User: The target is SKP1-like protein from Pentapetalae: MAKTVNLKSSDGHIFTVEEAVALKCHTIKNVVEDTGDDEVLLPKVNGKTLAKVMEYCEKHVKEPSGLDQKEVDEMKKWDMEFVDVDQAVLYDMLMAANYLSIAGLIELICMKAADMIRGKSPEQIREIFKIENDFTKEEEAKIRGENAWAFE

The starting minibinder is: GAERYLRLFERIRESVEDEEILEGALELAEQIAENNQLPPMVLGLFILAREAEDPEVKEEVQEMIEAVLEDPEVRRQAREALREALRRLRRR

Folding the sequences together gives this model.
Amino acid sequence: MAKTVNLKSSDGHIFTVEEAVALKCHTIKNVVEDTGDDEVLLPKVNGKTLAKVMEYCEKHVKEPSGLDQKEVDEMKKWDMEFVDVDQAVLYDMLMAANYLSIAGLIELICMKAADMIRGKSPEQIREIFKIENDFTKEEEAKIRGENAWAFE
Amino acid sequence: GAERYLRLFERIRESVEDEEILEGALELAEQIAENNQLPPMVLGLFILAREAEDPEVKEEVQEMIEAVLEDPEVRRQAREALREALRRLRRR
């Protein structure tokens, strides 16, 4: 009856979505076209992240050229709110968007991240993105100063 | 080796207008935890690809991203190149 696809996440959650929504993911499109299956296994995306990514795809299923200015403005506001999340969610969505080949979502995430890093120091970037520093001060000095000749 | 990636980052440096984003994206990409912190590196590289104006550079960076995801030796080489690119950027 409905044109739907079943997406199975890495942790076993099943999402039934309209085919048009699923096909916003080029990776899923390729699988559906190659196999004809109505179930697509997504071993690199857990259910929590897949739900977020499908929310994006559902919102953007309609072609941008069919939107009037009010709809464009509303979409931009929605997008900004959608990526107003902590860094862990942003990372998970990026890795999923890359795996699923969702160019618009990658672009949106990159726009958000670029705004977050503009003008920041290395220490601020570590704090914002919750990166554990894996360099000792000695190791860092060695890398930064002693081996420049290796790139001549 | 790492030299090819350094040359790519130097080409990016030449094409990116926003130096604050350039430095921040390089720093984000370089600051990965050695163990398994690929998401910051991948994010930094995607930002660099987005900021580059040259389509050939964008394609090369995207190819590097896929290689980094698949091969730990490529990750190490890219990281070495990022460190040197940052050092050169900050030399003034």

All structures and binding effects discussed here are predicted, not measured.

What does E20R/L28E/R50L do to the binder?

Advisor: E20 starts against target R118 and G119, L28 against target I125 and F129, and R50 forms a salt bridge with target E107. The variant is a far poorer predicted binder, with no reliable placement. Burying a charge and disrupting charge pairing could both contribute.

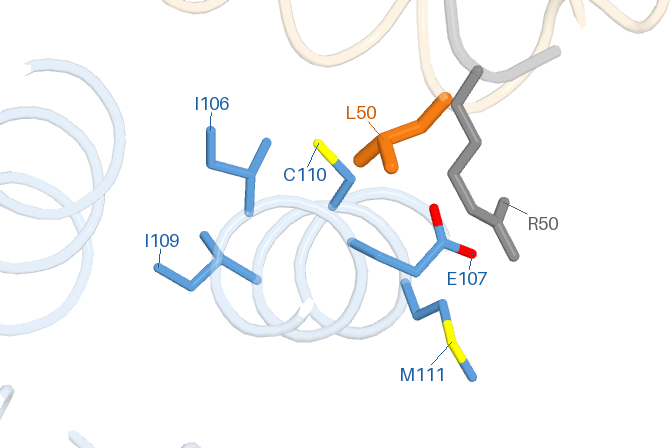
R50L is overlaid on the earlier pose near target E107 and M111, with the old side chain gray, the new orange and target residues blue. Throughout, dashed lines are the polar contacts of just the one model drawn; a bond that most other predictions lack is treated as absent in the text.

User: What about E30D/L43N?

Advisor: E30 has no stable contact, while L43 nestles among target Y91, L94, A113 and F129. The calculation strongly disfavors the pair and finds no convincing pose. A polar asparagine probably suits that hydrophobic pocket badly.

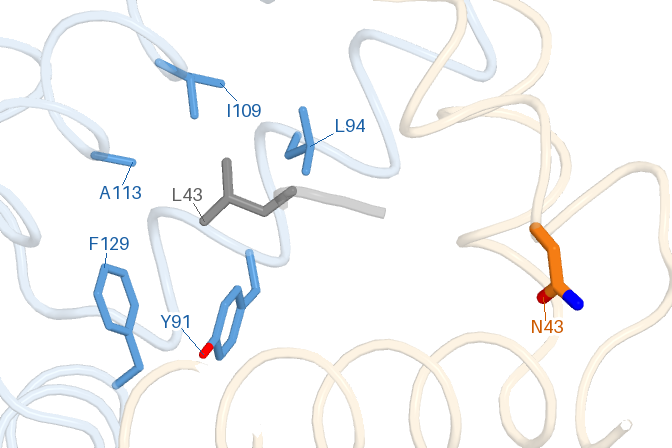
L43N is overlaid on the earlier pose among target Y91, L94 and F129.

User: And L43F/F46Y/R90K?

Advisor: L43 fills that pocket, F46 meets target L94, N98, I106 and C110, and R90 grazes target P122. This variant is less likely to bind, by the model. F43 adds target L90 and I109, Y46 hydrogen-bonds to target N98, and K90 has no steady partner. Binder I47 loses target C110, so the larger rings may disturb nearby packing.

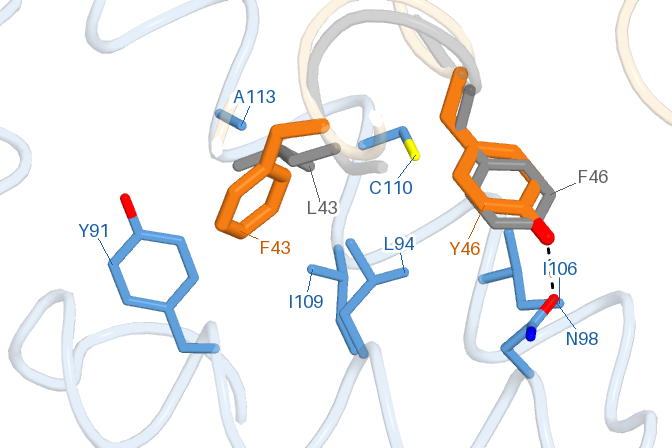
L43F/F46Y is shown with target Y91, L94, N98 and C110.

User: How does Q31I/A49Q/L69E fare?

Advisor: Q31 lies against target R126 and I131, A49 has no regular contact, and L69 brushes target M95 and N98. The variant is a better predicted binder and becomes the incumbent. I31 meets target R126 and F129, E69 hydrogen-bonds to target N98, and Q49 stays unengaged. Hydrophobic packing at 31 may help, though no mutation is isolated.

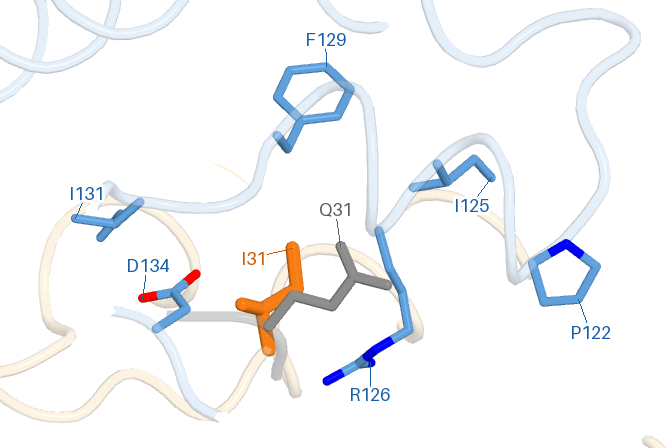
Q31I appears beside target R126, F129 and I131.

User: What happens with E30L/I32G?

Advisor: In the incumbent, E30 forms salt bridges with target R126 and R144, and I32 touches target F135 and I143. The calculation favors this variant, so both mutations carry forward. Neither new residue holds a contact, but binder I31 gains target I125 and binder P39 gains target I131. Removing bulk may let the neighbors settle closer.

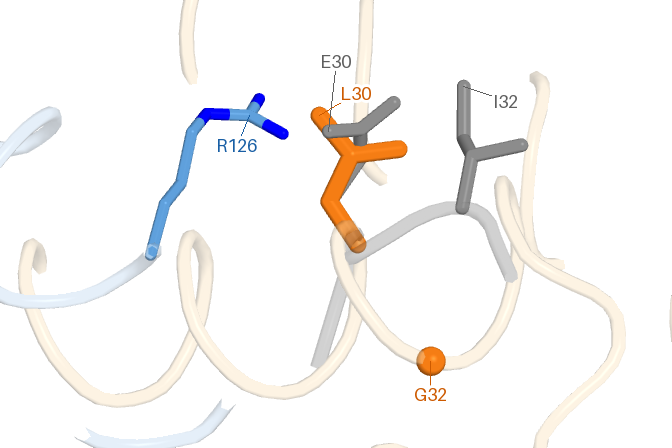
E30L/I32G is shown near target R126, with the old binder laid onto the new pose.

User: And P39A/P40L/R50K?

Advisor: Both prolines touch target Y91 and I131, P39 also reaches target M95, and R50 pairs with target E107. The result is a poorer predicted binder. A39 and L40 lose target I131, though L40 gains target F129, and K50 makes no salt bridge. Either loss could matter.

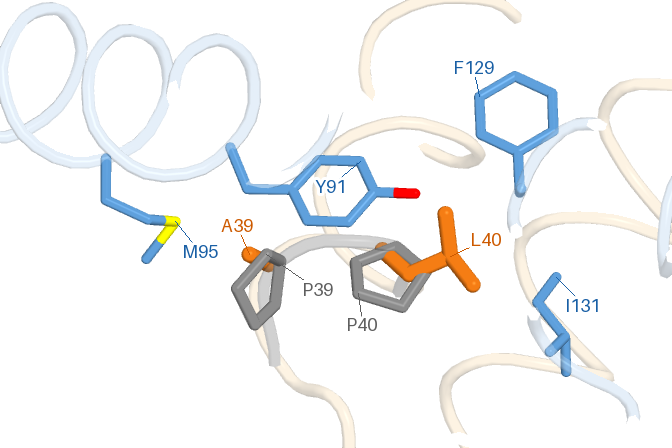
P39A/P40L is drawn with target Y91, M95, F129 and I131.

User: What does P40E/R90A do?

Advisor: P40 rests on target Y91 and I131, while R90 only skims target P122. By the model, binding becomes much less likely. The pose moves, and E40 lies against target F129 and I131, where a carboxylate probably pays dearly for shedding water.

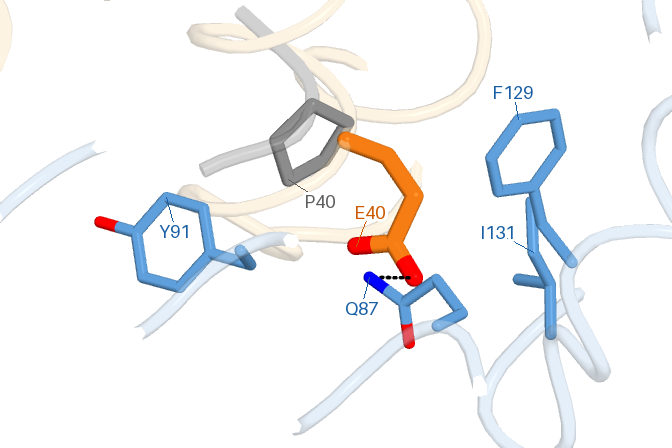
P40E appears near target Y91, F129 and I131.

User: How about L30E/P39I/E69Y?

Advisor: L30 has no stable partner, P39 touches target Y91, M95 and I131, and E69 hydrogen-bonds to target N98. The calculation disfavors the combination. E30 stays free, I39 lacks the target I131 contact, and Y69 moves to target M95. The binder shifts, perhaps because branched isoleucine fits less well than proline near the start of helix 3.

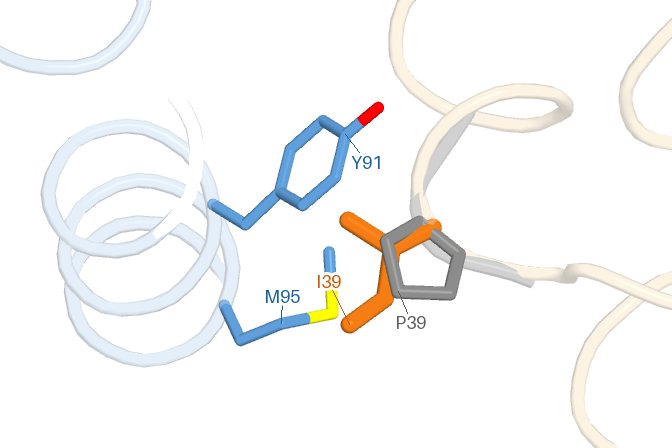
P39I is shown by target Y91 and M95, with the old binder laid onto the new pose.

User: And D18E/E20D/L38W?

Advisor: D18 pairs with target R118, E20 hydrogen-bonds to the backbone of target G119, and L38 grazes target M95. This is a poorer predicted binder. E18 keeps the salt bridge and W38 leans on target M95, but D20 loses the hydrogen bond. Its shorter reach, or tryptophan's bulk, may be responsible.

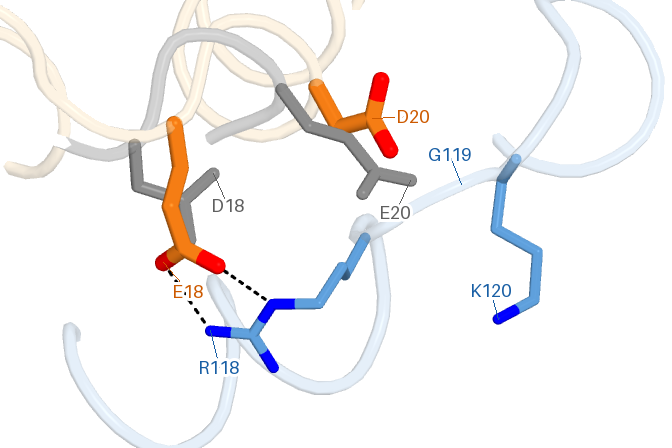
D18E/E20D is drawn beside target R118, G119 and K120.

User: What comes of A25M/L38V?

Advisor: A25 lightly touches target I117, as L38 does target M95. The pair is strongly disfavored by the calculation. M25 now presses against target A114 and I117, while V38 remains marginal. The contacts do not explain the drop.

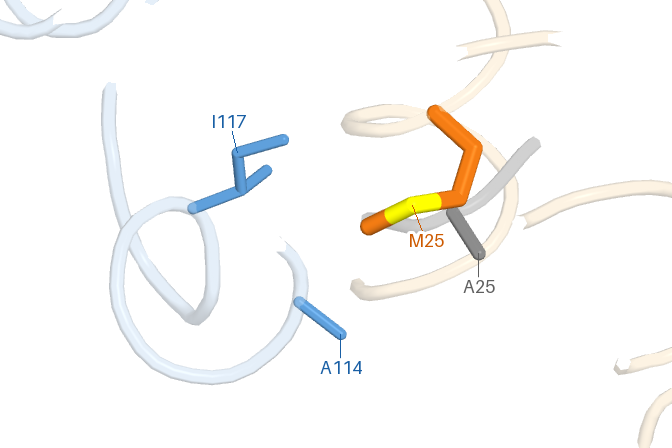
A25M appears with target A114 and I117.

User: What about E20L/L43N?

Advisor: E20 bonds to the target G119 backbone, and L43 occupies the pocket around target L94. The model makes this variant less likely to bind. L20 touches target R118 without the hydrogen bond, and N43 keeps only target L94, again suggesting that the pocket needs a large nonpolar side chain.

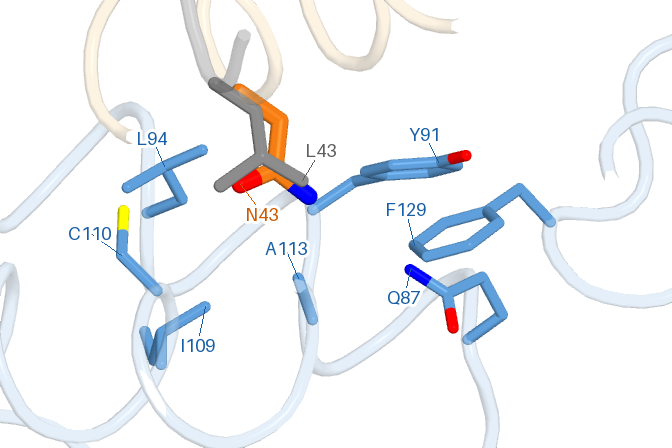
L43N is shown among target Y91, L94, A113 and F129.

User: And F46V/E69D?

Advisor: F46 spans target L94, N98, I106 and C110, and E69 bonds to that same N98. The variant is a much poorer predicted binder. V46 reaches only target C110, and D69 has no lasting contact. Valine likely leaves much of the ring's space empty.

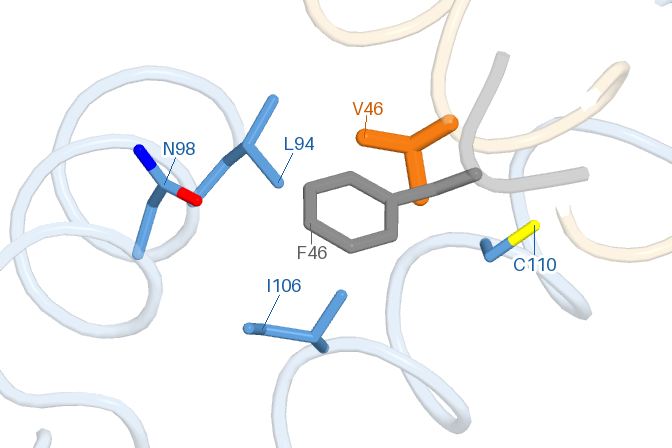
F46V is drawn with target L94, N98, I106 and C110.

User: How does L43F/E69L compare?

Advisor: L43 sits among target Y91, L94, C110, A113 and F129, and E69 bonds to target N98. Predicted binding is about unchanged, so the incumbent stays. In a shifted pose, F43 trades target C110 for L90, and L69 rests on target M95. The pocket apparently accepts an aromatic ring, and the hydrogen bond seems replaceable.

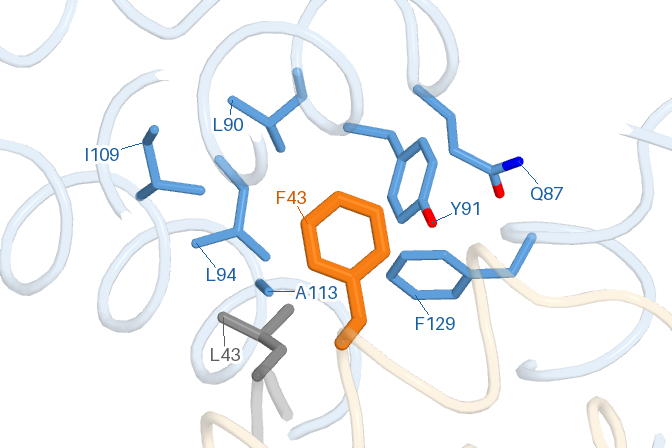
L43F appears among target L90, Y91, L94 and F129.

User: What does E20K/E27R/I47F do?

Advisor: E20 bonds to target G119, E27 forms a salt bridge with target R126, and I47 contacts target C110 and A113. The calculation heavily disfavors this variant and yields no dependable pose. The new positive charges may repel target R118 and R126, and phenylalanine may crowd the target helix.

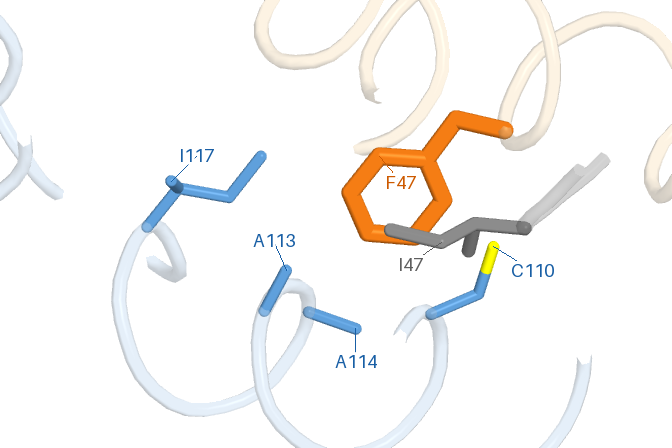
I47F is shown near target C110, A113, A114 and I117.

User: And I21T/G24A/V42R?

Advisor: I21 lies on target A114 and R118, G24 skims target I117 and I125, and V42 touches target M95. Binding is less likely, by the model. The binder shifts, with A24 against target I117 and R42 still on target M95, while T21 hardly reaches its partners. Lost hydrophobic packing at 21 is one plausible cause.

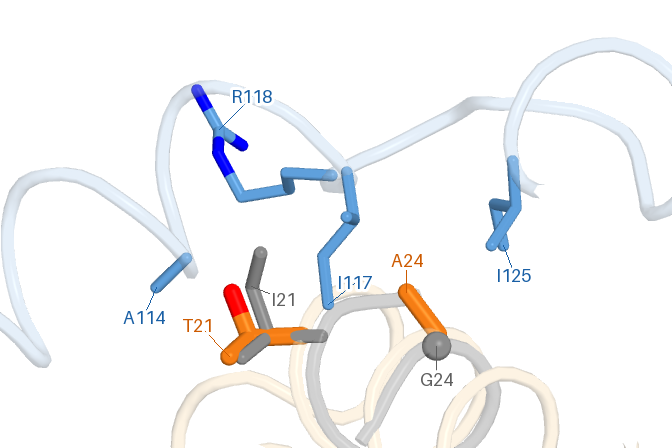
I21T/G24A is drawn with target A114, I117, R118 and I125.

User: How about Q37H/P39E/P40L?

Advisor: All three original residues touch target I131, and both prolines also meet target Y91. The variant is a poorer predicted binder. H37 adds target Y91 and L40 adds target F129, while E39 keeps only target Y91 and M95. Placing a charge there, or losing the prolines' rigidity, may outweigh the added contacts.

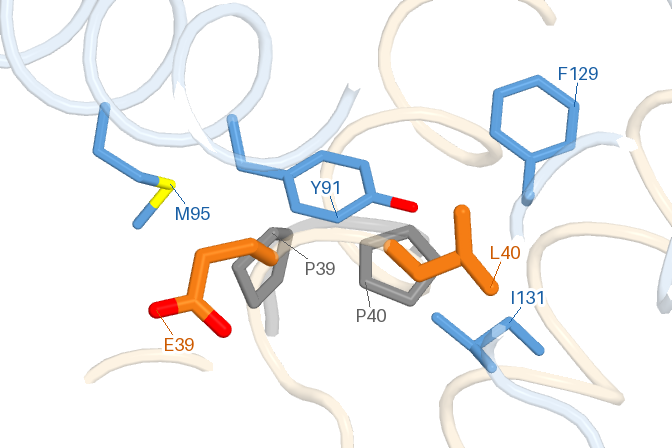
P39E/P40L appears beside target Y91, M95, F129 and I131.

User: What happens with D18N/E69F?

Advisor: D18 forms a salt bridge with target R118, and E69 a hydrogen bond with target N98. The calculation has no real preference, and the incumbent stays. N18 disengages, while F69 lies against target M95 and N98. Either those polar bonds contribute little, or the new packing offsets their loss.

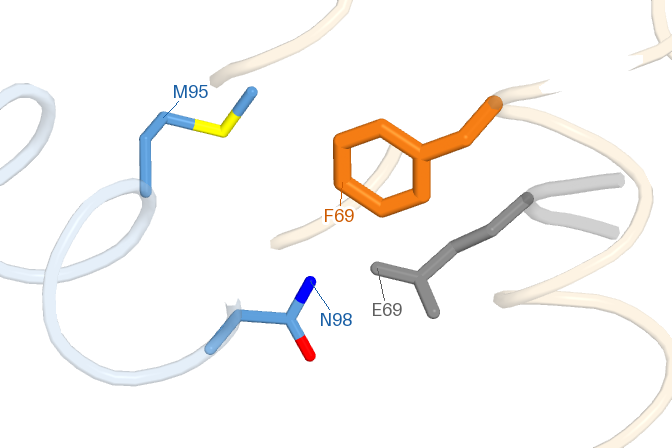
E69F is shown with target M95 and N98.

User: And I31M/P39A/V42M?

Advisor: I31 touches target I125 and R126, P39 target Y91, M95 and I131, and V42 target M95. By the model, this variant is about as likely to bind as the incumbent, which is retained. M31 meets target P122, R126 and I131, A39 loses that I131, and M42 keeps target M95. These nonpolar replacements seem to preserve enough packing.

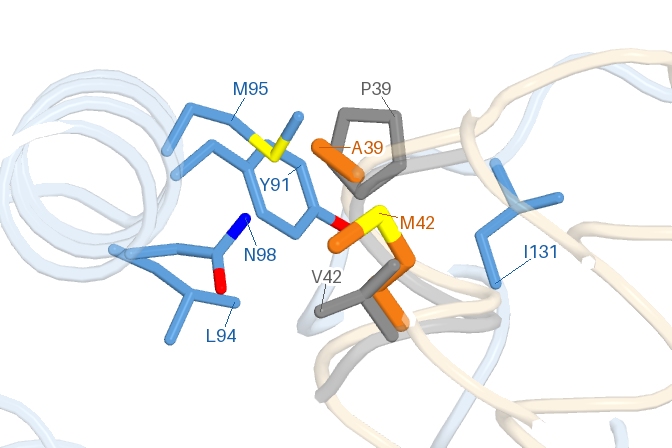
P39A/V42M is drawn near target Y91, M95 and I131.

User: Which design is best overall?

Advisor: The one carrying E30L/Q31I/I32G/A49Q/L69E, a far better predicted binder than the start, with a confidently modelled interface: GAERYLRLFERIRESVEDEEILEGALELALIGAENNQLPPMVLGLFILQREAEDPEVKEEVQEMIEAVEEDPEVRRQAREALREALRRLRRR

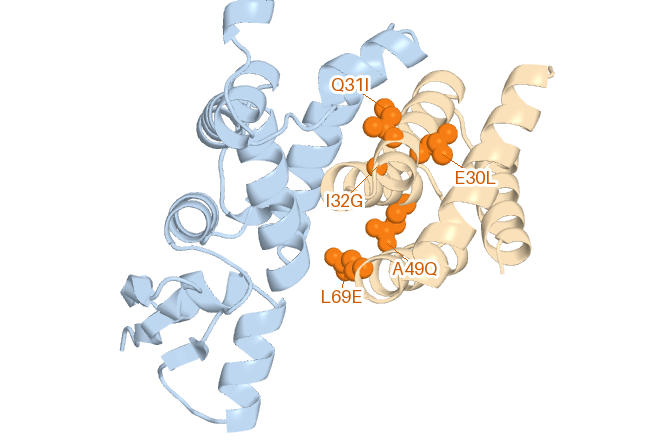
The final complex shows the target in pale blue, the binder in pale orange and the mutated side chains as orange spheres.

User: What does this target want from a binder?

Advisor: The predictions favor a hydrophobic face on binder helix 3: leucine or possibly phenylalanine at 43 for the pocket around target Y91, L94 and F129, phenylalanine at 46 beside target I106, and isoleucine at 47 against target C110 and A113. They also favor proline at 40, proline or alanine at 39, nonpolar residues at 21, 31 and 42, and L30 together with G32.

Around that core, the favored design sets acidic D18, E20, E27 and E34 near target R118, G119 and R126, and basic R50 against target E107. Binder position 69 appears to accept glutamate, leucine or phenylalanine.

Because mutations always come in groups here, each preference is an inference. The predictions argue against polar or small residues at 43 and 46, acids at 28, 39 and 40, positive charges at 20 and 27, and extra bulk at 25 and 47.